# Fitting a Minibinder to an Archaeal Acetyltransferase

A site that mixes exposed hydrocarbon with charged groups poses a chemical problem: a binder must cover the nonpolar surface without depriving polar atoms of partners. The archaeal ribosomal-protein-alanine N-acetyltransferase presented such a site, spread across helices, strands and loops, to a 64-residue minibinder with three helices.

Target sequence: MNESMKAMMVSTSKGIVIKIRNFEMPDIRRVMEIEEESFLDGDAGLYLELYEEWPEGFLVAEKDNEILGFIVLVLTPEGEGRVFALAVDSGYRGRGIGRALLKTAFNVLRKRKIGYVHLEVRVSNQIARRLYRSVGFMETGFIPFYYKNGEGAIVMRKVL

Starting binder sequence: MEFDERYVEHYAYAFFRALEYGDENDSEVRDALEFFRDFLRRSGLSYEEIEEYAEYYYRYPPRF

Predicted structure:
Amino acid sequence: MNESMKAMMVSTSKGIVIKIRNFEMPDIRRVMEIEEESFLDGDAGLYLELYEEWPEGFLVAEKDNEILGFIVLVLTPEGEGRVFALAVDSGYRGRGIGRALLKTAFNVLRKRKIGYVHLEVRVSNQIARRLYRSVGFMETGFIPFYYKNGEGAIVMRKVL
Amino acid sequence: MEFDERYVEHYAYAFFRALEYGDENDSEVRDALEFFRDFLRRSGLSYEEIEEYAEYYYRYPPRF
């Protein structure tokens, strides 16, 4: 019931200190700015529904009271974790924020006793694929024509 | 390419995306549809069952 994650101060590999905590309703505008910058077709209603369904799976990273990134987890019908969304403000990419969000998300999944997590990523997105490999995801599958533009997806999976 | 039963829901979703948005004159679209039809034929699933398998990914579409 009250399984909110304690806020954590995290020092990234580039030496910045960020706070990772659960999403809260006032965050929605900033989260959607970052989401629309990254994905174009943001749906605030869906994100709010995901928050209502599983608040512990929705994390934000902030520095100096500014949200710099977020991660949203969902569960598959088979009970596996899935990274639904991960985005970092474009001015703050390459500073280890995405990695810190992922590592915190793995702990959320472990506390729920979930043994696996997967995601889908564009074949062309080499930067994200390198990030995911660096935190222990392995490329396990390929789905042709998965994205709107016809691009295939690599499925990546991690044992927790 | 061999199909993997772990990804049946992904294949179902991608199949309907290719039917819905694919240009039938594009050889890549035709190749993808042949892959999906071959998978679905081997699985023995009805069209209605395939729609059910796709439902999760229509609810939670990929964001990357």

All structures and binding effects here were computed rather than measured, so each is a prediction. Every round began from the best design so far and was compared with it.

## Round 1: F36→Y

F36→Y was predicted to be neutral for binding. In binder helix 2, both rings rested against target P144, and the tyrosine hydroxyl added a hydrogen bond to that residue's backbone. The new bond may only have repaid the cost of taking the hydroxyl out of water. The binder kept F36.

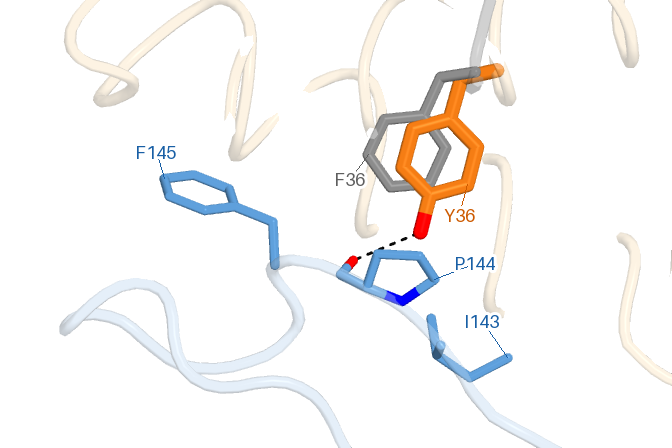
F36→Y near target I143, P144 and F145, with the old side chain in gray, the new one in orange and target residues in blue. Dashes in these pictures mark polar contacts in a single prediction; the text follows the consensus of the predictions, so the two can differ.

## Round 2: E28→I and Y56→F

Together, E28→I and Y56→F improved predicted binding, and both were carried forward. In binder helix 2, E28 had no lasting partner, whereas I28 grazed target F145 and G150. In helix 3, F56 kept the tyrosine's contacts with target T76 and P77 but exchanged R82 for V74 and L75. Less polar side chains plausibly suited these surfaces, although neither mutation could be credited separately.

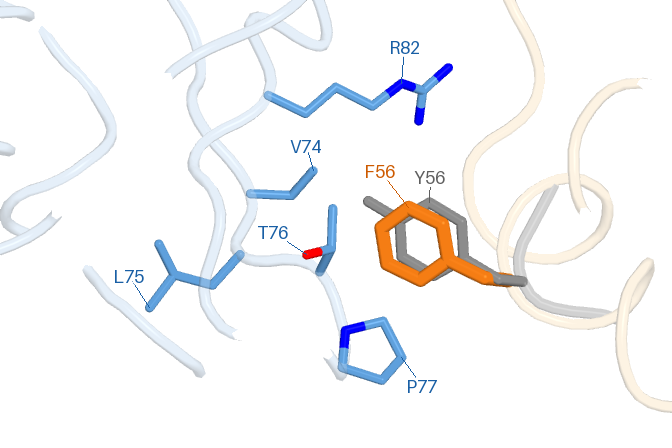
Y56→F beside target V74, L75, T76, P77 and R82.

## Round 3: Y7→P

When the binder took on Y7→P, the result was a large loss of predicted binding. From the binder's opening loop, Y7 had hydrogen-bonded to target T140 and lain across T140, G141, I143 and V155. The proline variant could not be placed reliably, perhaps because it lacked this broad aromatic anchor. Y7 stayed.

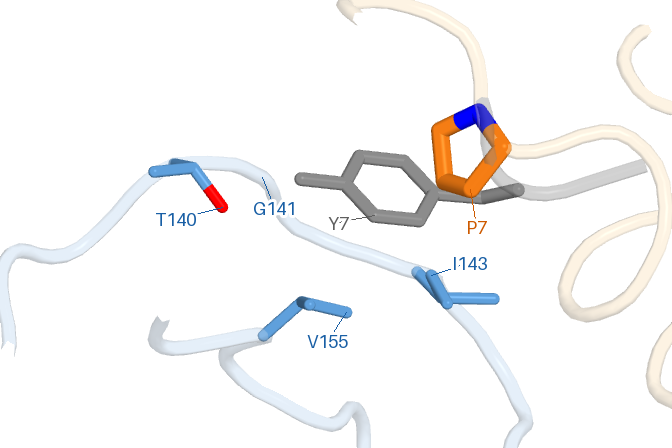
Y7→P with target T140, G141, I143 and V155.

## Round 4: Y60→H

The computed affinity with Y60→H roughly equaled that of the best design so far. In the binder's tail, histidine preserved the packing against target V74 and F84 and the backbone hydrogen bond to R82, but lost L46, L50 and the hydrogen bond to E53. Binder P61 picked up target L46, possibly compensating. Y60 was retained.

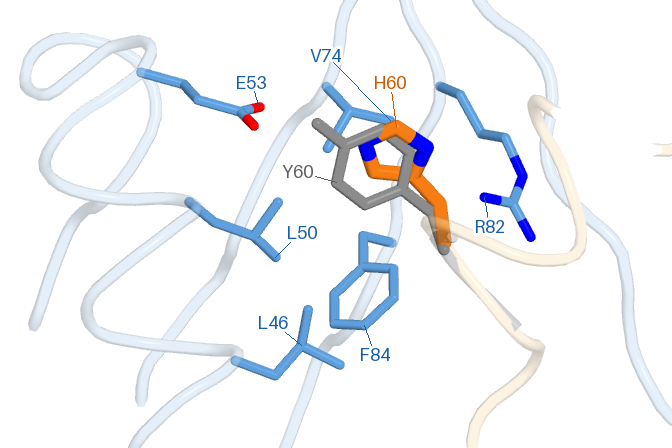
Y60→H among target L46, L50, E53, V74, R82 and F84.

## Round 5: H10→Y and P62→N

The variant combining H10→Y and P62→N was expected to bind far less tightly and was discarded. H10, in binder helix 1, had hydrogen-bonded to target E120 and contacted I143 and Y146, while P62 in the tail had leaned on target Y146 and Y147. No dependable bound arrangement emerged, and either mutation or both could have been responsible.

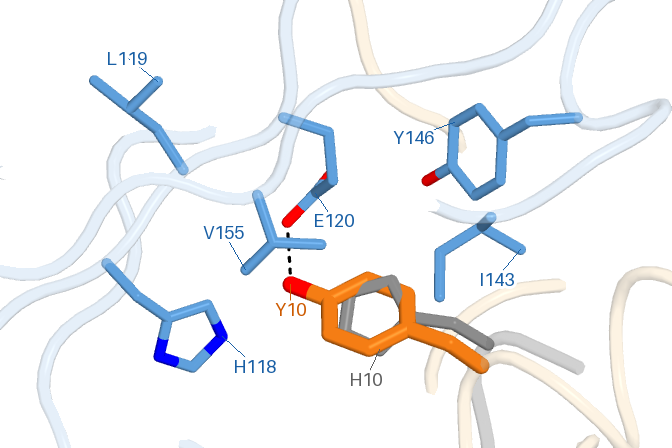
H10→Y near target H118, E120, I143 and Y146.

## Round 6: F56→Q

F56→Q appeared severely detrimental to modeled binding. The binder's phenyl ring had covered target V74, L75, T76 and P77, but with glutamine the binder's placement became uncertain. A flexible, polar amide was probably a poor substitute for the flat surface that phenylalanine and tyrosine both offered. F56 remained.

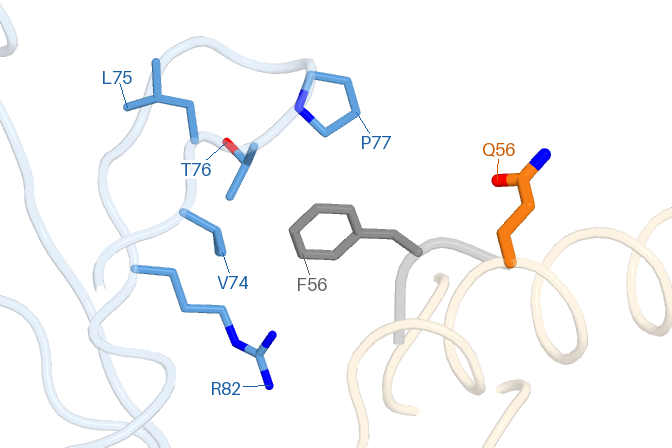
F56→Q alongside target V74 through P77 and R82.

## Round 7: H10→F

H10→F was unfavorable for predicted binding and was rejected. Phenylalanine still touched target E120, I143 and Y146 and also reached V155, but it could not hydrogen-bond to E120. Binder Y60 also lost target V74. The added packing apparently did not make up for leaving a carboxylate beside a nonpolar ring.

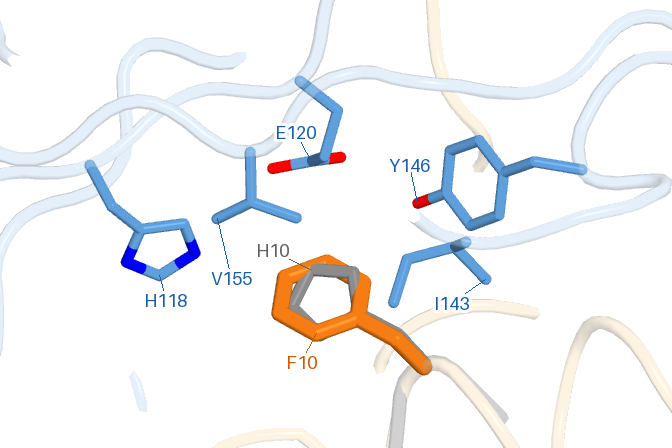
H10→F with target H118, E120, I143, Y146 and V155.

## Round 8: Y57→N

Y57→N weakened computed binding. In binder helix 3, tyrosine had lain against target R82 and hydrogen-bonded to H118. Asparagine instead formed hydrogen bonds to target R82 and Y146, while binder F56 gained contact with R82. These replacements seemed worth less than the tyrosine's surface and reach, and Y57 was kept.

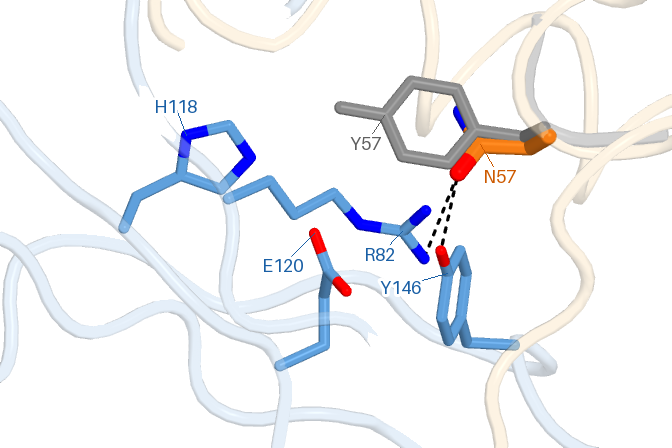
Y57→N near target R82, H118, E120 and Y146.

## Round 9: R63→L

Giving the binder R63→L produced essentially no change in predicted binding. This tail position lost its salt bridges to target E35 and D41 and its hydrogen bond to the D41 backbone, yet still packed against F39, F84 and A85. The ion pairs may have contributed little once the cost of desolvating them was paid. R63 stayed.

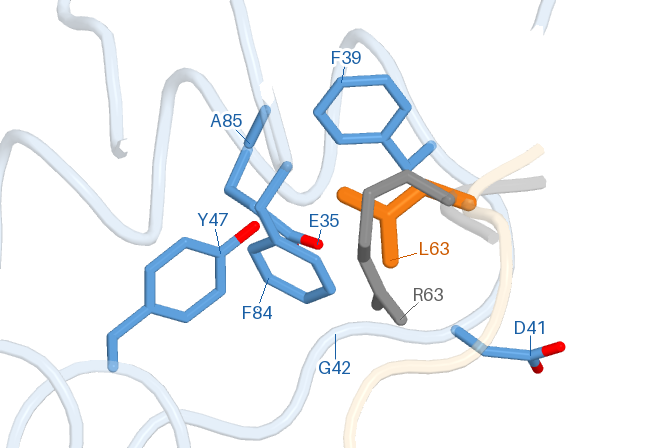
R63→L among target E35, F39, D41, F84 and A85.

## Round 10: F64→L

The modeled affinity conferred by F64→L exceeded that of the best design so far, and the mutation was adopted. The binder's terminal phenylalanine had touched target F39, whereas leucine nestled among V83, A85, L86 and L119, its backbone hydrogen bond switching from R122 to Y147. The smaller, branched side chain presumably fitted these nonpolar strand residues better. Elsewhere, binder R17 gained hydrogen bonds to the backbone of target Y146 and Y147, and binder F56 reached target R82.

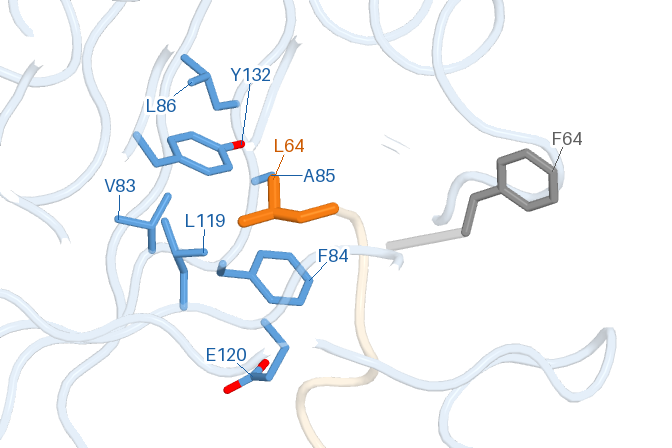
F64→L, with the old binder overlaid on the new pose, near target V83, A85, L86 and L119.

## Round 11: A18→G

Taken alone, the A18→G variant was expected to bind less tightly. The alanine methyl group in binder helix 1 had pressed against target F145, which glycine scarcely reached. Lost packing and glycine's low helix propensity were both plausible causes. A18 was retained.

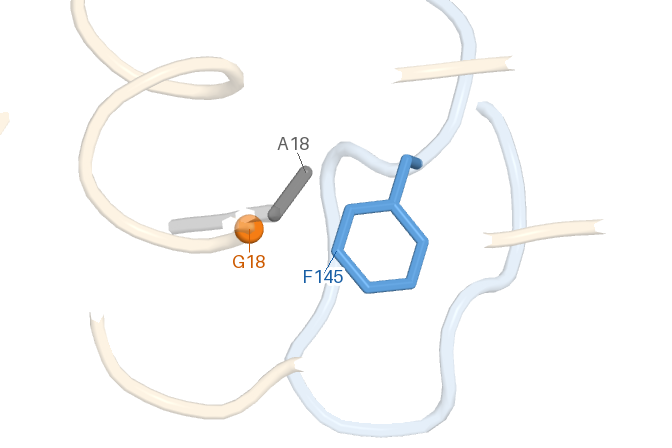
A18→G beside target F145.

## Round 12: E9→F

E9→F appeared detrimental to computed binding and was set aside. In binder helix 1, E9 had sat near the like charge of target E78. Phenylalanine packed against target P77 and E78, and binder Y57 gained a hydrogen bond to E78. However, binder F56 lost target L75 and R82, and binder R17 lost its bond to target Y146. These disturbances may have outweighed any relief of repulsion.

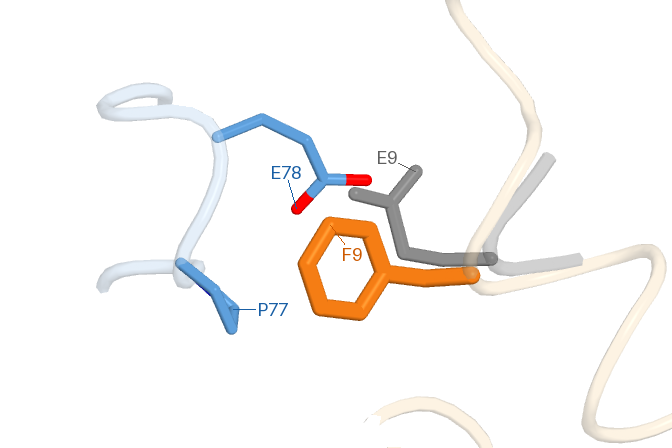
E9→F next to target P77 and E78.

## Round 13: Y7→R

Y7→R was predicted to be highly unfavorable for binding and was rejected. Arginine kept a hydrogen bond to target T140 but gave up the bond to its backbone and all the ring's packing. Binder R17 also lost its hydrogen bonds, and binder F35 left target P144. Together with the proline result, this suggested that the tyrosine ring helped seat the wider interface.

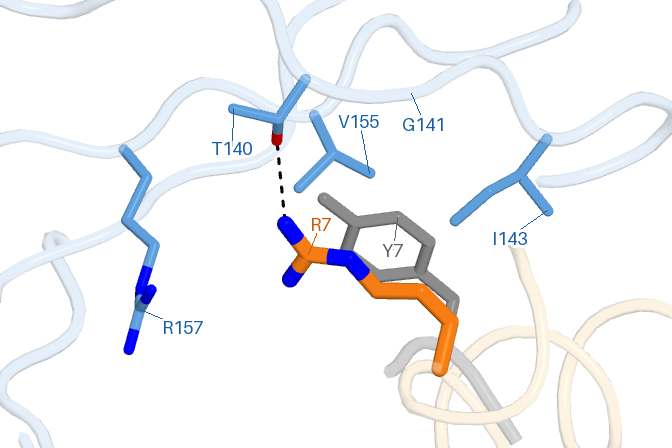
Y7→R with target T140, G141, I143, V155 and R157.

## Round 14: R17→G

R17→G had little effect on modeled binding. In binder helix 1, arginine had hydrogen-bonded to the backbone of target Y146 and Y147 and rested on K148. Glycine merely brushed target F145, while binder Y21 took up contact with K148. The arginine's hydrogen bonds therefore seemed dispensable, though the mutation was not adopted.

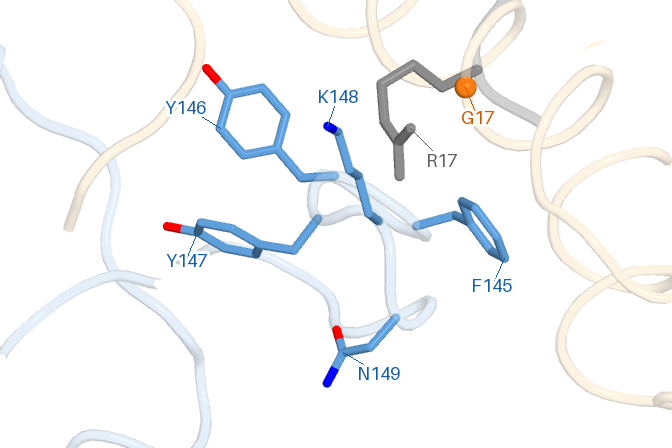
R17→G beside target F145 through N149.

## Round 15: R17→L

When the binder took on R17→L, predicted binding improved, and the mutation was kept. Leucine traded the arginine's hydrogen bonds for packing along target F145, Y146, Y147 and K148. Since glycine had brought no gain, added nonpolar contact was a likelier cause than removal of charge. Elsewhere, binder Y21 reached target K148 and binder L64 engaged target V121 and the R122 backbone, while binder R63 lost its salt bridge to target D41.

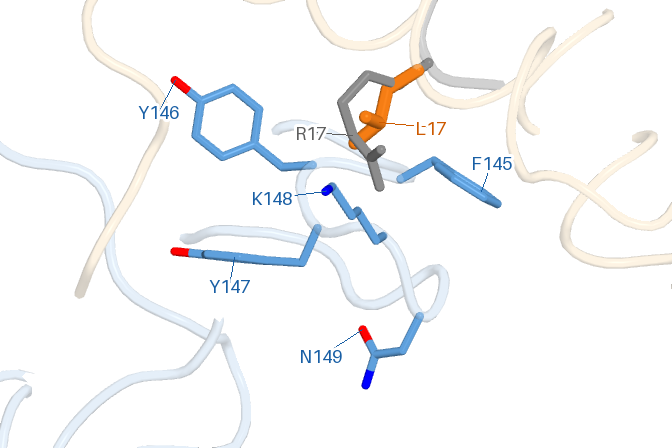
R17→L beside target F145 through N149.

## Round 16: V29→T

The computed affinity with V29→T surpassed that of the best design so far, and T29 was carried forward. Both side chains, similar in shape, met target F145 from binder helix 2, so that contact did not explain the gain. The helix may have settled differently, since binder I28 now packed against target G150 and binder A32 against target F145.

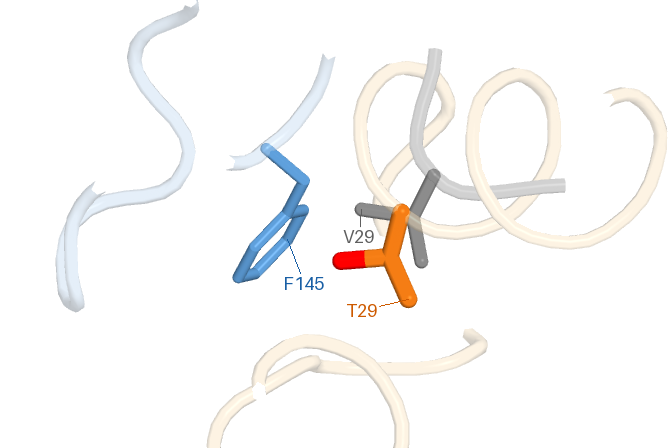
V29→T next to target F145.

## Round 17: R6→E

On its own, the R6→E variant was expected to bind about as tightly as the best design so far. In the binder's opening loop, arginine had only skimmed target T140, whereas glutamate formed a salt bridge with R157. Binder M1 lost target F142, possibly canceling any benefit. R6 remained.

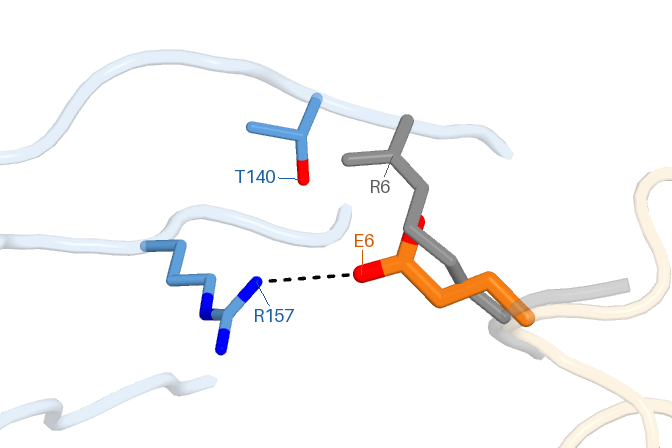
R6→E near target T140 and R157.

## Round 18: H10→V

H10→V appeared strongly detrimental to predicted binding and was discarded. Valine still met target I143 and Y146 but lost both the packing and the hydrogen bond with E120. Binder M1 also lost target F142, and binder Y7 lost target I143. Like the phenylalanine result, this suggested that the site favored a compact ring able to hydrogen-bond to E120.

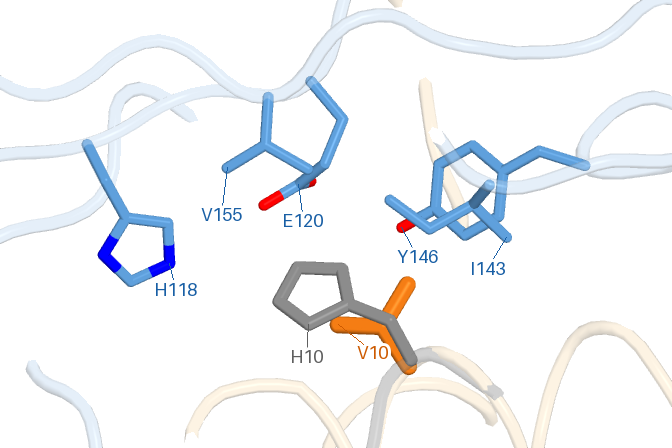
H10→V with target H118, E120, I143, Y146 and V155.

## Round 19: E5→R

E5→R was neutral for computed binding. Neither side chain made lasting contact with the target from the binder's opening loop, which probably explained why reversing the charge mattered so little. E5 was kept.

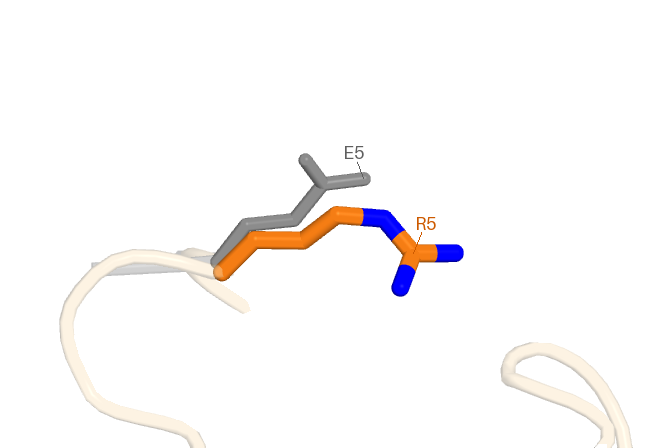
E5→R, with no target residue near enough to be drawn.

## What the target wanted from a binder

The best design overall came from round 16 and carried R17→L, E28→I, V29→T, Y56→F and F64→L. It was predicted to bind far better than the starting design, with a confidently modeled interface.

Final binder sequence: MEFDERYVEHYAYAFFLALEYGDENDSITRDALEFFRDFLRRSGLSYEEIEEYAEFYYRYPPRL

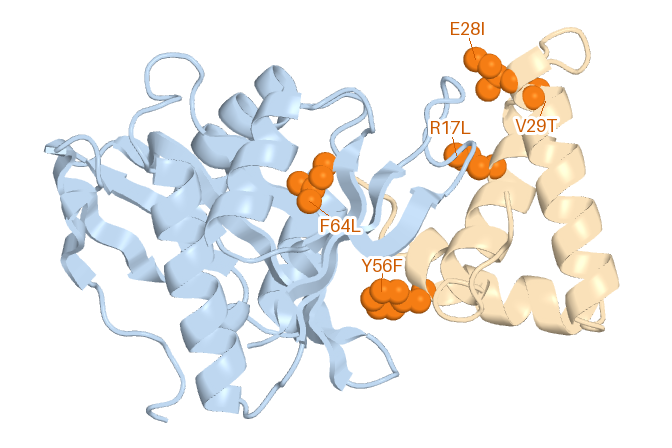
The final complex, with the target in pale blue, the binder in pale orange and side chains that differ from the start as orange spheres.

The predictions favored aromatic anchors: binder Y7 across target T140, G141, I143 and V155, binder F56 over target V74 through P77, and binder Y57 against target R82 and H118. They also favored histidine at binder position 10, hydrogen-bonded to target E120. Leucine suited binder position 17, along the target's aromatic loop, and position 64, among its nonpolar strand residues. Binder A18 and T29 supplied small side chains around target F145.

The predictions argued against removing the anchoring rings or, elsewhere in the binder, making H10 nonpolar, trimming A18 to glycine or placing phenylalanine at position 9. Salt bridges at binder positions 6 and 63 and an extra hydrogen bond at 36 made little difference. Overall, the models favored closely fitted nonpolar packing around a few well-placed polar groups.